Side chains at the interface of a minibinder and the AdrD carrier domain

The target is the carrier domain of the non-reducing polyketide synthase AdrD from Penicillium roqueforti: SGHFMVVQEMLCDLLGIASDELLPSSNLEDIGVDSLMRTEVLVEIKKRFNFTIDTSSFVEIPDILTLVQTIFPDA

The starting design is a 76-residue minibinder: SREAMLARIYRLAREVVAQAARETSDPDRIRRYARSFRDSLIDHHLPELLRDESELEEVARRVREAFEREIERYVA

A model of the two together, with the target as the first chain:
Amino acid sequence: SGHFMVVQEMLCDLLGIASDELLPSSNLEDIGVDSLMRTEVLVEIKKRFNFTIDTSSFVEIPDILTLVQTIFPDA
Amino acid sequence: SREAMLARIYRLAREVVAQAARETSDPDRIRRYARSFRDSLIDHHLPELLRDESELEEVARRVREAFEREIERYVA
């Protein structure tokens, strides 16, 4: 979907990895979203999508699909 | 690498201060928000990235300077 693709592109930009390495079910921590990168992702989500996720909510998001559904709930 | 990590942190400083400036025109609120973010980054994230205490202290100093430079762009 278009929403998955824009979130995927954001993660690829931040993580420096190819888009074919990311599936909807990919675990955020496994692909490299931890500690400092978590902070970078939250800041980038606000920049690109004008959407704010607090840290406590973000740590409970297990995969890319769930992240997409959080940012774009009607997708 | 240290240089890649610093580049990432400098980008965070630019964006965090810019986001604060979009949400308020009050210089004191911009400073407080940015400095709170900076302190959290230094206290909670830098120690996970840097094993050497002297390197940690030097990077923390550079991070503080970077945040102050960004703050001055909007409130000075």

The site is mostly helical. Target Leu36, Thr39 and Val43 offer a surface to pack against, with Ser35 in a loop at one end, acidic Glu40 and Glu44 alongside, and basic Lys46 and Lys47 at the other end. The binder meets it with its first two helices.

Every structure and outcome here is a model's prediction, untested by experiment. All mutations are in the binder, and each variant is made from and compared with the incumbent, the best design so far.

Q: What happens with tryptophan in place of Arg8 and tyrosine in place of Glu15?

A: The variant ranks far worse, with no reliable bound structure. In the first helix, Arg8 lies against target Leu36 and forms a salt bridge with target Glu40, while Glu15 rests on target Val43 and Lys47. Two charges give way to bulky rings, and their effects cannot be separated.

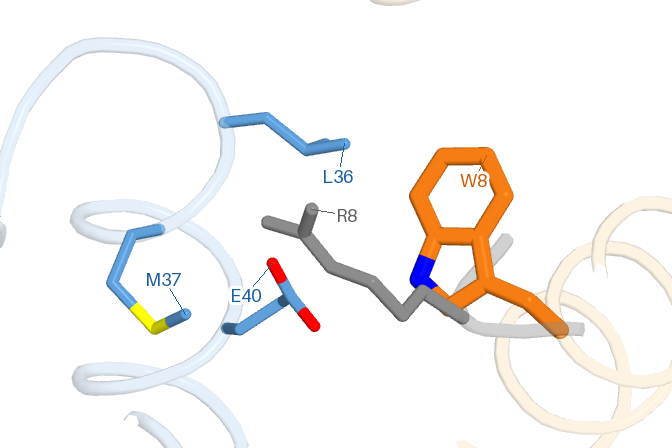
Tryptophan in place of Arg8, overlaid on the earlier pose near target Leu36, Met37 and Glu40, with the old side chain gray, the new one orange and target residues blue. Only one of the repeated predictions is pictured each time, with dashes for its possible hydrogen bonds; the description keeps to bonds found in a majority of the models.

Q: And asparagine in place of Arg8, alone?

A: This is predicted to impair binding greatly, and the model cannot place the binder with confidence. Asparagine is short and neutral, so it probably replaces neither arginine's packing nor its attraction to target Glu40.

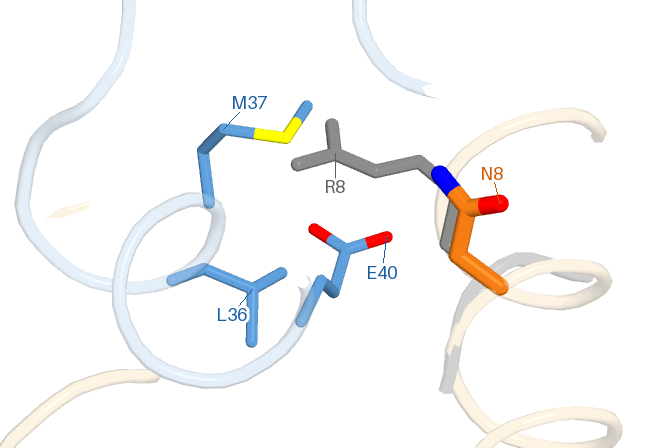
Asparagine in place of Arg8, overlaid on the earlier pose near target Leu36, Met37 and Glu40.

Q: What about lysine in place of Arg11 and threonine in place of Val17?

A: The pair ranks better and becomes the incumbent. Neither original residue, both in the first helix, has a lasting target contact. Thr17 has none either, and Lys11 only grazes target Leu14 and Glu44. Binder Glu15 trades packing on target Lys47 for a salt bridge with it, though it also nears the like-charged target Glu44. That bridge may help, but neither mutation can be singled out.

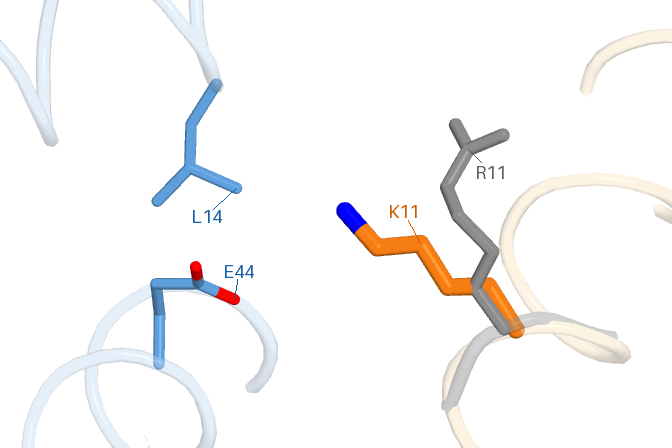
Lysine in place of Arg11, with target Leu14 and Glu44.

Q: How does the design take glycine in place of Glu23 and alanine in place of Phe37?

A: It comes out far behind in the prediction, without a dependable pose. The mutations remove both the carboxylate that pairs with target Lys46 and the second-helix ring that covers target Thr39 and Val43. Either loss could matter, as could glycine's tendency to loosen a helix.

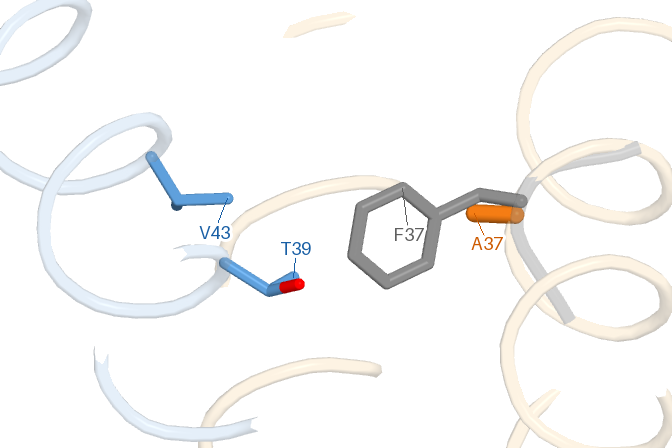
Alanine in place of Phe37, overlaid on the earlier pose near target Thr39 and Val43.

Q: What does phenylalanine in place of His45 do?

A: It ranks much worse. From the second helix, His45 hydrogen-bonds to target Ser35 and Thr39. Phenylalanine packs on those two and on target Arg38 and Thr55, but its ring cannot make such bonds, and only a backbone hydrogen bond to Ser35 is left. Binder Glu15 also loses its salt bridge. Broader packing apparently does not make up for the polar contacts.

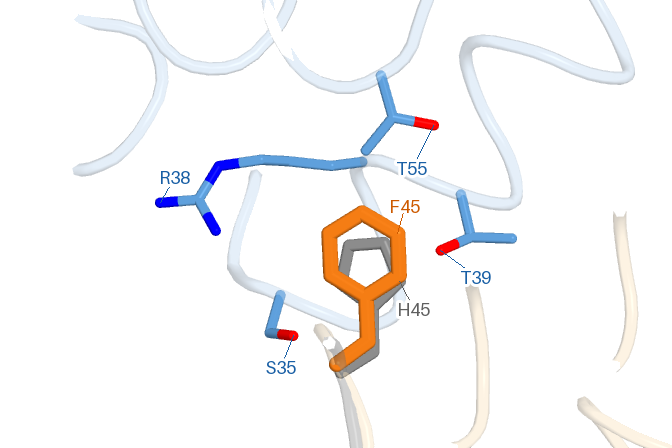
Phenylalanine in place of His45, with the old binder overlaid on the new pose near target Ser35, Arg38, Thr39 and Thr55.

Q: And isoleucine in place of Glu48, about a turn further along?

A: The variant ranks worse. Glu48 hydrogen-bonds to target Ser35, whereas isoleucine merely leans on it. This suggests that the serine is better served by a polar partner.

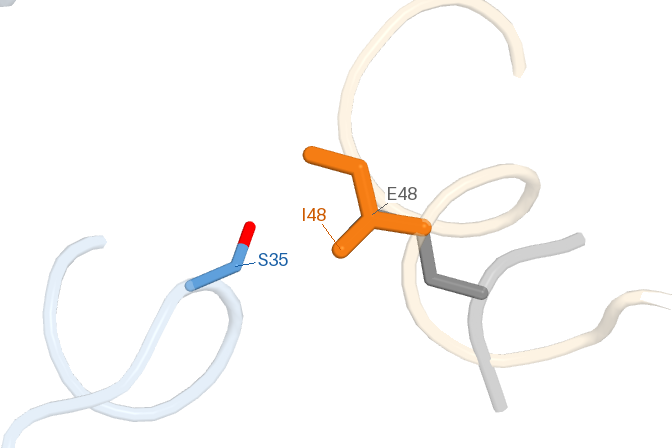
Isoleucine in place of Glu48, with target Ser35.

Q: How does isoleucine in place of Leu12 fare?

A: It falls far behind in the prediction, and no trustworthy complex emerges. Leu12 sits centrally, against target Thr39, Glu40 and Val43. Isoleucine is the same size but branches closer to the backbone, so shape seems to count here as well as hydrophobicity.

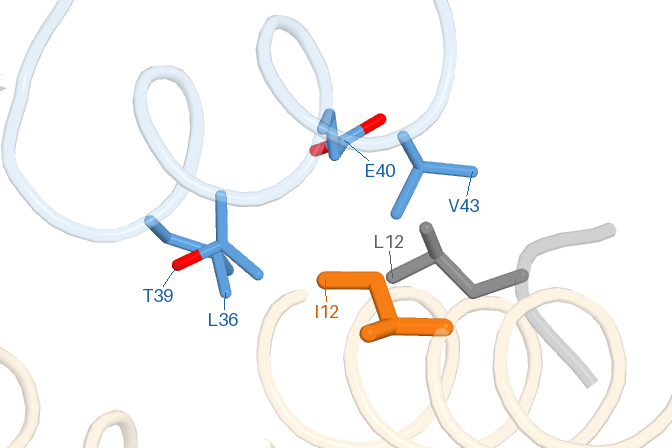
Isoleucine in place of Leu12, with target Leu36, Thr39, Glu40 and Val43.

Q: What follows from glutamine in place of Glu23?

A: The mutation is predicted to impair binding severely. Glu23 forms a salt bridge with target Lys46, which glutamine hardly reaches. Binder Ile9 picks up packing on target Leu36, evidently without compensating. The two side chains are nearly alike in shape, so the lost charge is the likely cause.

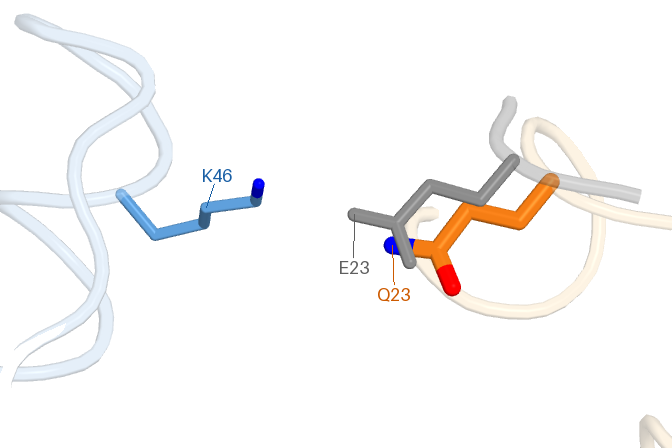
Glutamine in place of Glu23, with target Lys46.

Q: What about leucine in place of Gln19?

A: This comes out ahead in the prediction and is carried forward. Gln19, in the first helix, packs on target Lys46; leucine packs on both Lys46 and Lys47. Binder Arg22 also gains a hydrogen bond to the backbone of target Lys46. Lysine has a long hydrocarbon stem below its charged tip, which plausibly suits a nonpolar neighbor.

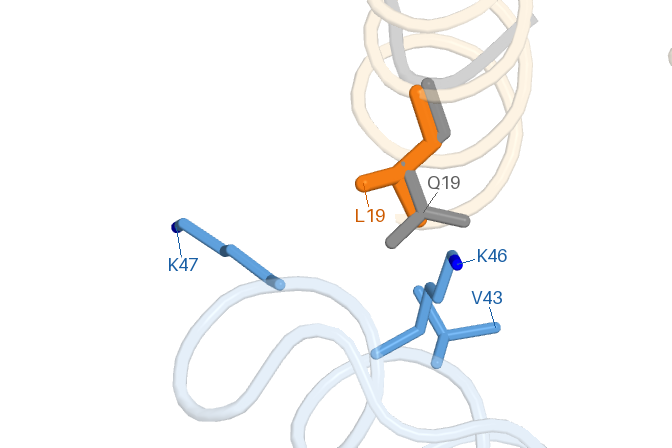
Leucine in place of Gln19, with target Val43, Lys46 and Lys47.

Q: What happens with alanine in place of Arg8?

A: The variant ranks far worse, and its binding pose is uncertain. Alanine favors helices, but a methyl group cannot reproduce the packing on target Leu36 or the salt bridge with target Glu40. Together with the asparagine result, this points to a need for length and positive charge.

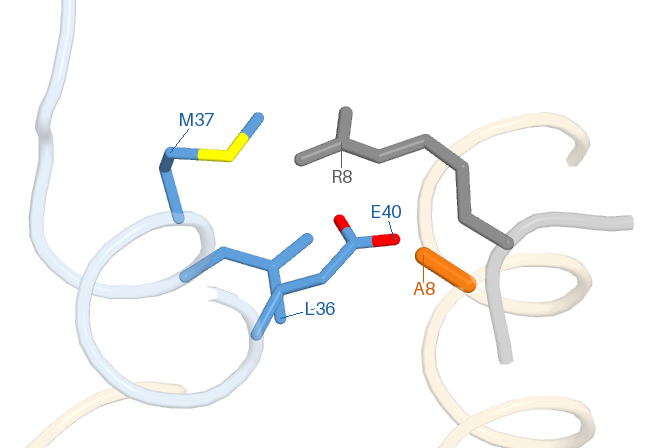
Alanine in place of Arg8, with target Leu36, Met37 and Glu40.

Q: How does phenylalanine in place of His45 do in the present incumbent?

A: It again lands far behind in the prediction. The ring packs on target Ser35, Arg38 and Thr55, while the hydrogen bonds to target Ser35 and Thr39 disappear. Binder Glu48 gains a salt bridge with target Arg38, but binder Arg8 stops packing on target Glu40. Lost hydrogen bonding is the common thread.

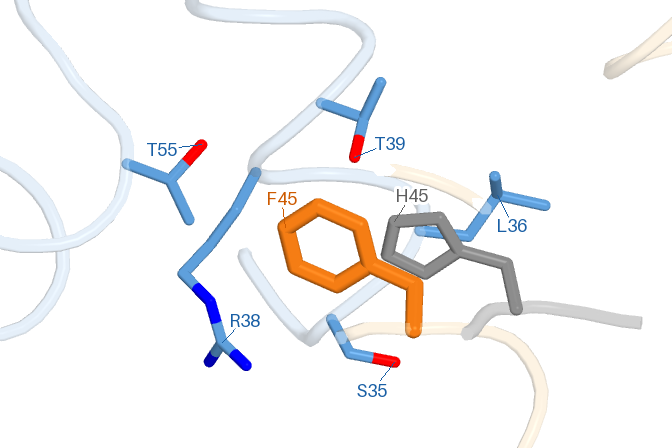
Phenylalanine in place of His45, with target Ser35, Leu36, Arg38, Thr39 and Thr55.

Q: What about aspartate in place of Leu19 and histidine in place of Arg22?

A: Together they rank much worse, leaving no convincing pose. Leu19 covers target Lys46 and Lys47, and Arg22 hydrogen-bonds to their backbone and to target Asn50. Aspartate complements the lysines' charge but offers little nonpolar surface, and histidine lacks arginine's reach. Either could be responsible.

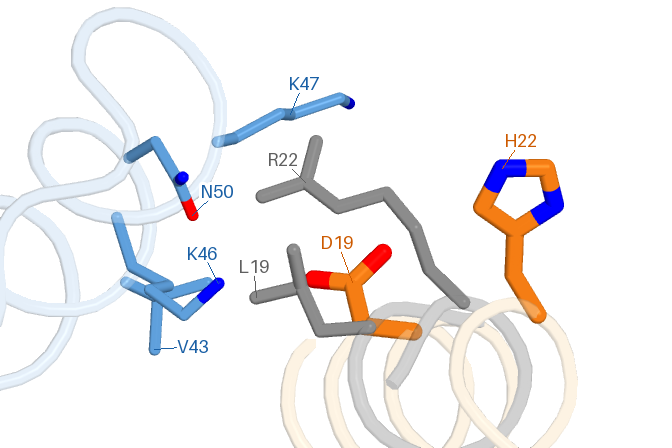
Aspartate in place of Leu19 and histidine in place of Arg22, with target Val43, Lys46, Lys47 and Asn50.

Q: And aspartate in place of Glu23 with alanine in place of Glu48?

A: This variant is predicted to impair binding. Asp23 keeps the salt bridge with target Lys46, whereas Ala48 loses the hydrogen bond to target Ser35 and makes no stable contact. That loss fits the isoleucine result at position 48, although the shorter acid may contribute.

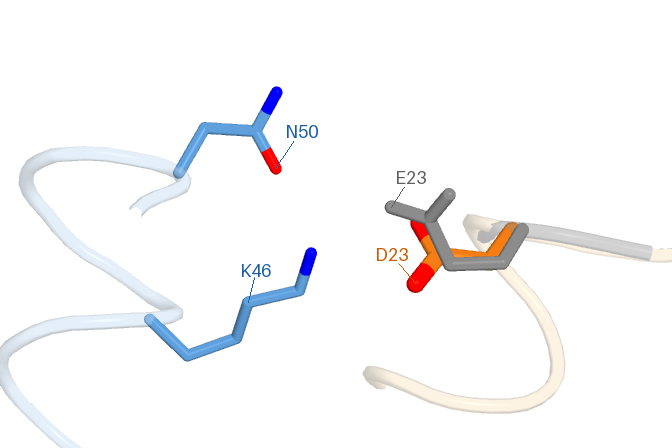
Aspartate in place of Glu23, with target Lys46 and Asn50.

Q: What does aspartate in place of Glu15 do?

A: It is predicted to improve binding, and the variant takes over as incumbent. Like glutamate, aspartate bridges to target Lys47 and lies near target Glu44, but it also packs on that lysine. Binder Lys11 now forms a salt bridge with target Glu44, despite nearing the like-charged Lys47, and binder His45 gains packing on target Leu36. The shorter acid may let the neighboring charges pair more comfortably.

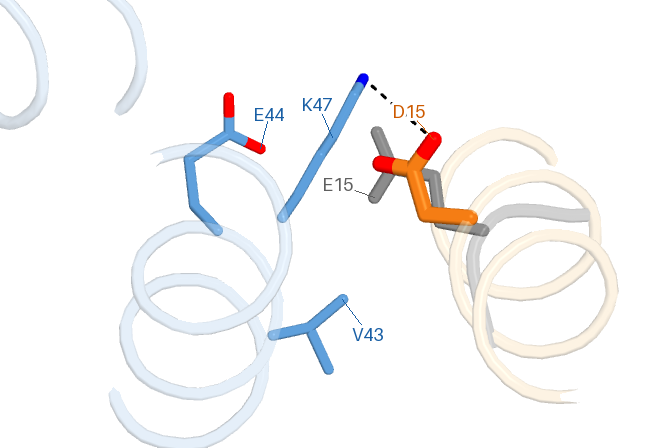
Aspartate in place of Glu15, with target Val43, Glu44 and Lys47.

Q: How does proline in place of Leu41 fare?

A: It ranks far worse. Leu41 only brushes target Leu36, proline makes no lasting contact, and binder Arg22 loses its hydrogen bond to the backbone of target Lys47. These changes seem too small to explain the drop. More likely, proline, which lacks a backbone amide hydrogen, disturbs the second helix.

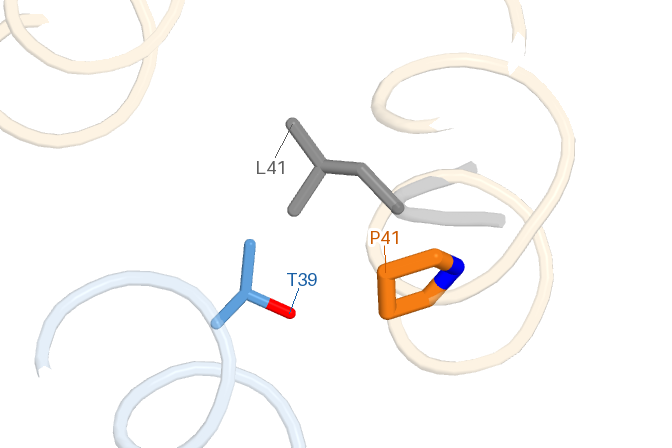
Proline in place of Leu41, with the old binder overlaid on the new pose near target Thr39.

Q: What about glycine in place of Ser25 and phenylalanine in place of His45?

A: The pair comes out far behind in the prediction. Position 25, in a loop, stays clear of the target with either residue. Phe45 keeps histidine's packing on target Ser35 and Leu36 but loses the hydrogen bond to target Thr39, and binder Arg22 lets go of target Asn50. Phenylalanine's earlier results make it the likelier cause; the glycine is not tested alone.

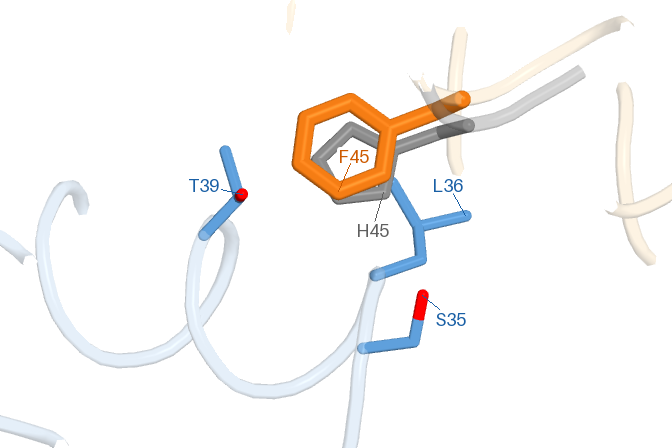
Phenylalanine in place of His45, with target Ser35, Leu36 and Thr39.

Q: And isoleucine in place of Leu12 with tyrosine in place of Asp15?

A: The design ranks much worse, and the model settles on no clear pose. Leu12 packs on target Glu40 and Val43, and Asp15 supplies a salt bridge to target Lys47 that neutral tyrosine cannot. Isoleucine alone was costly earlier, so tyrosine's share is unknown.

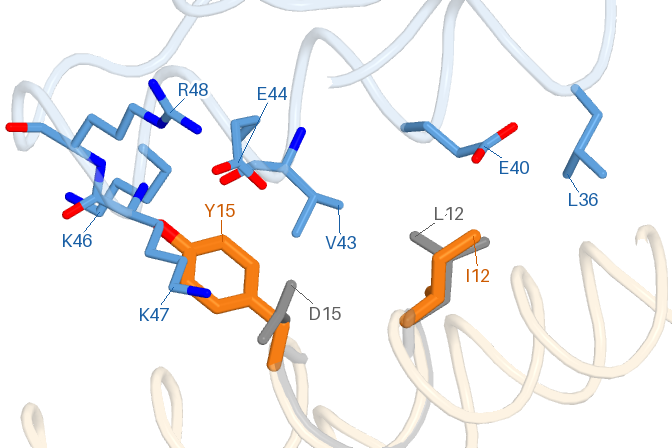
Isoleucine in place of Leu12 and tyrosine in place of Asp15, overlaid on the earlier pose near target Leu36, Glu40, Val43, Glu44, Lys46 and Lys47.

Q: What follows from phenylalanine in place of Leu19 and aspartate in place of Glu23?

A: The variant ranks worse. Leu19 now packs only on target Lys46, and the ring extends this to target Val43 and Lys47. However, Asp23 loses the salt bridge with target Lys46, and binder Arg22 loses its hydrogen bonds to the target backbone and Asn50. The ring may crowd its neighbors, or the acid may fall short; this pair cannot tell us which.

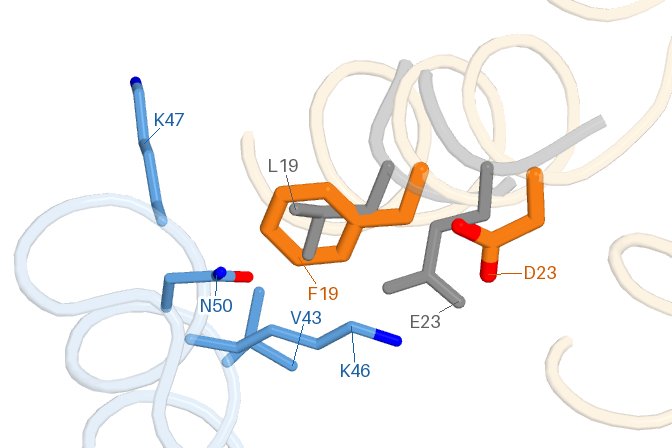
Phenylalanine in place of Leu19 and aspartate in place of Glu23, with target Val43, Lys46, Lys47 and Asn50.

Q: What happens with threonine in place of Lys11?

A: It comes out behind in the prediction. Lys11 bridges to target Glu44, while threonine has no persistent target contact. That bridge appears to be worth more than relief from the nearby positive charge of target Lys47, even with binder His45 regaining a hydrogen bond to target Ser35.

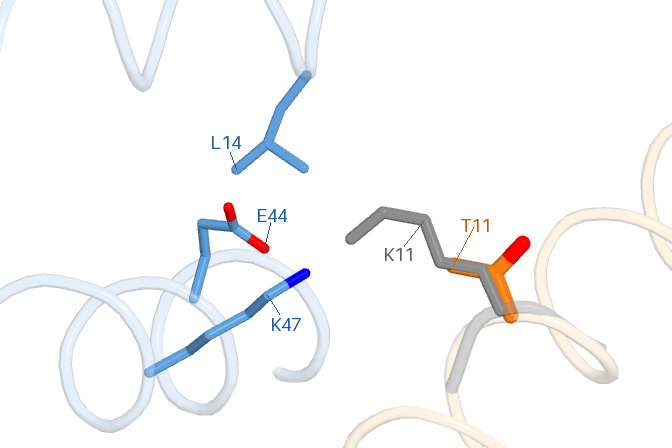
Threonine in place of Lys11, with target Leu14, Glu44 and Lys47.

The best design overall carries lysine in place of Arg11, aspartate in place of Glu15, threonine in place of Val17 and leucine in place of Gln19. It ranks far better than the start, and its interface is predicted with confidence: SREAMLARIYKLARDVTALAARETSDPDRIRRYARSFRDSLIDHHLPELLRDESELEEVARRVREAFEREIERYVA

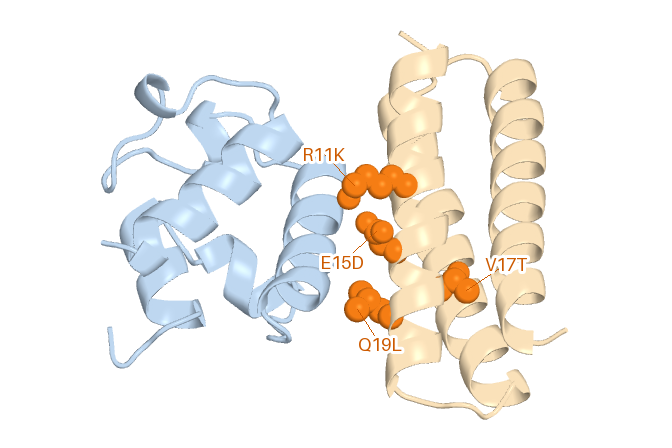
The final complex, with the target pale blue, the binder pale orange and the side chains that differ from the start as orange spheres.

What does this target want from a binder? The predictions favor complementary charges along the first helix: binder Arg8 and Lys11 facing target Glu40 and Glu44, and binder Asp15 and Glu23 facing target Lys47 and Lys46. They favor a nonpolar center, with binder Leu12, Val16 and Phe37 around target Val43, and binder Leu19 against the lysine stems. At the edges they favor hydrogen bonds, from binder His45 and Glu48 to target Thr39 and Ser35, and from binder Arg22 to target Asn50 and the nearby backbone.

They count against short neutral residues at binder positions 8 and 11, isoleucine at 12, loss of the charge at 23, nonpolar replacements at 45 and 48, and proline at 41 in the second helix. In these models, extra packing is a poor trade when it comes with the loss of a salt bridge or hydrogen bond.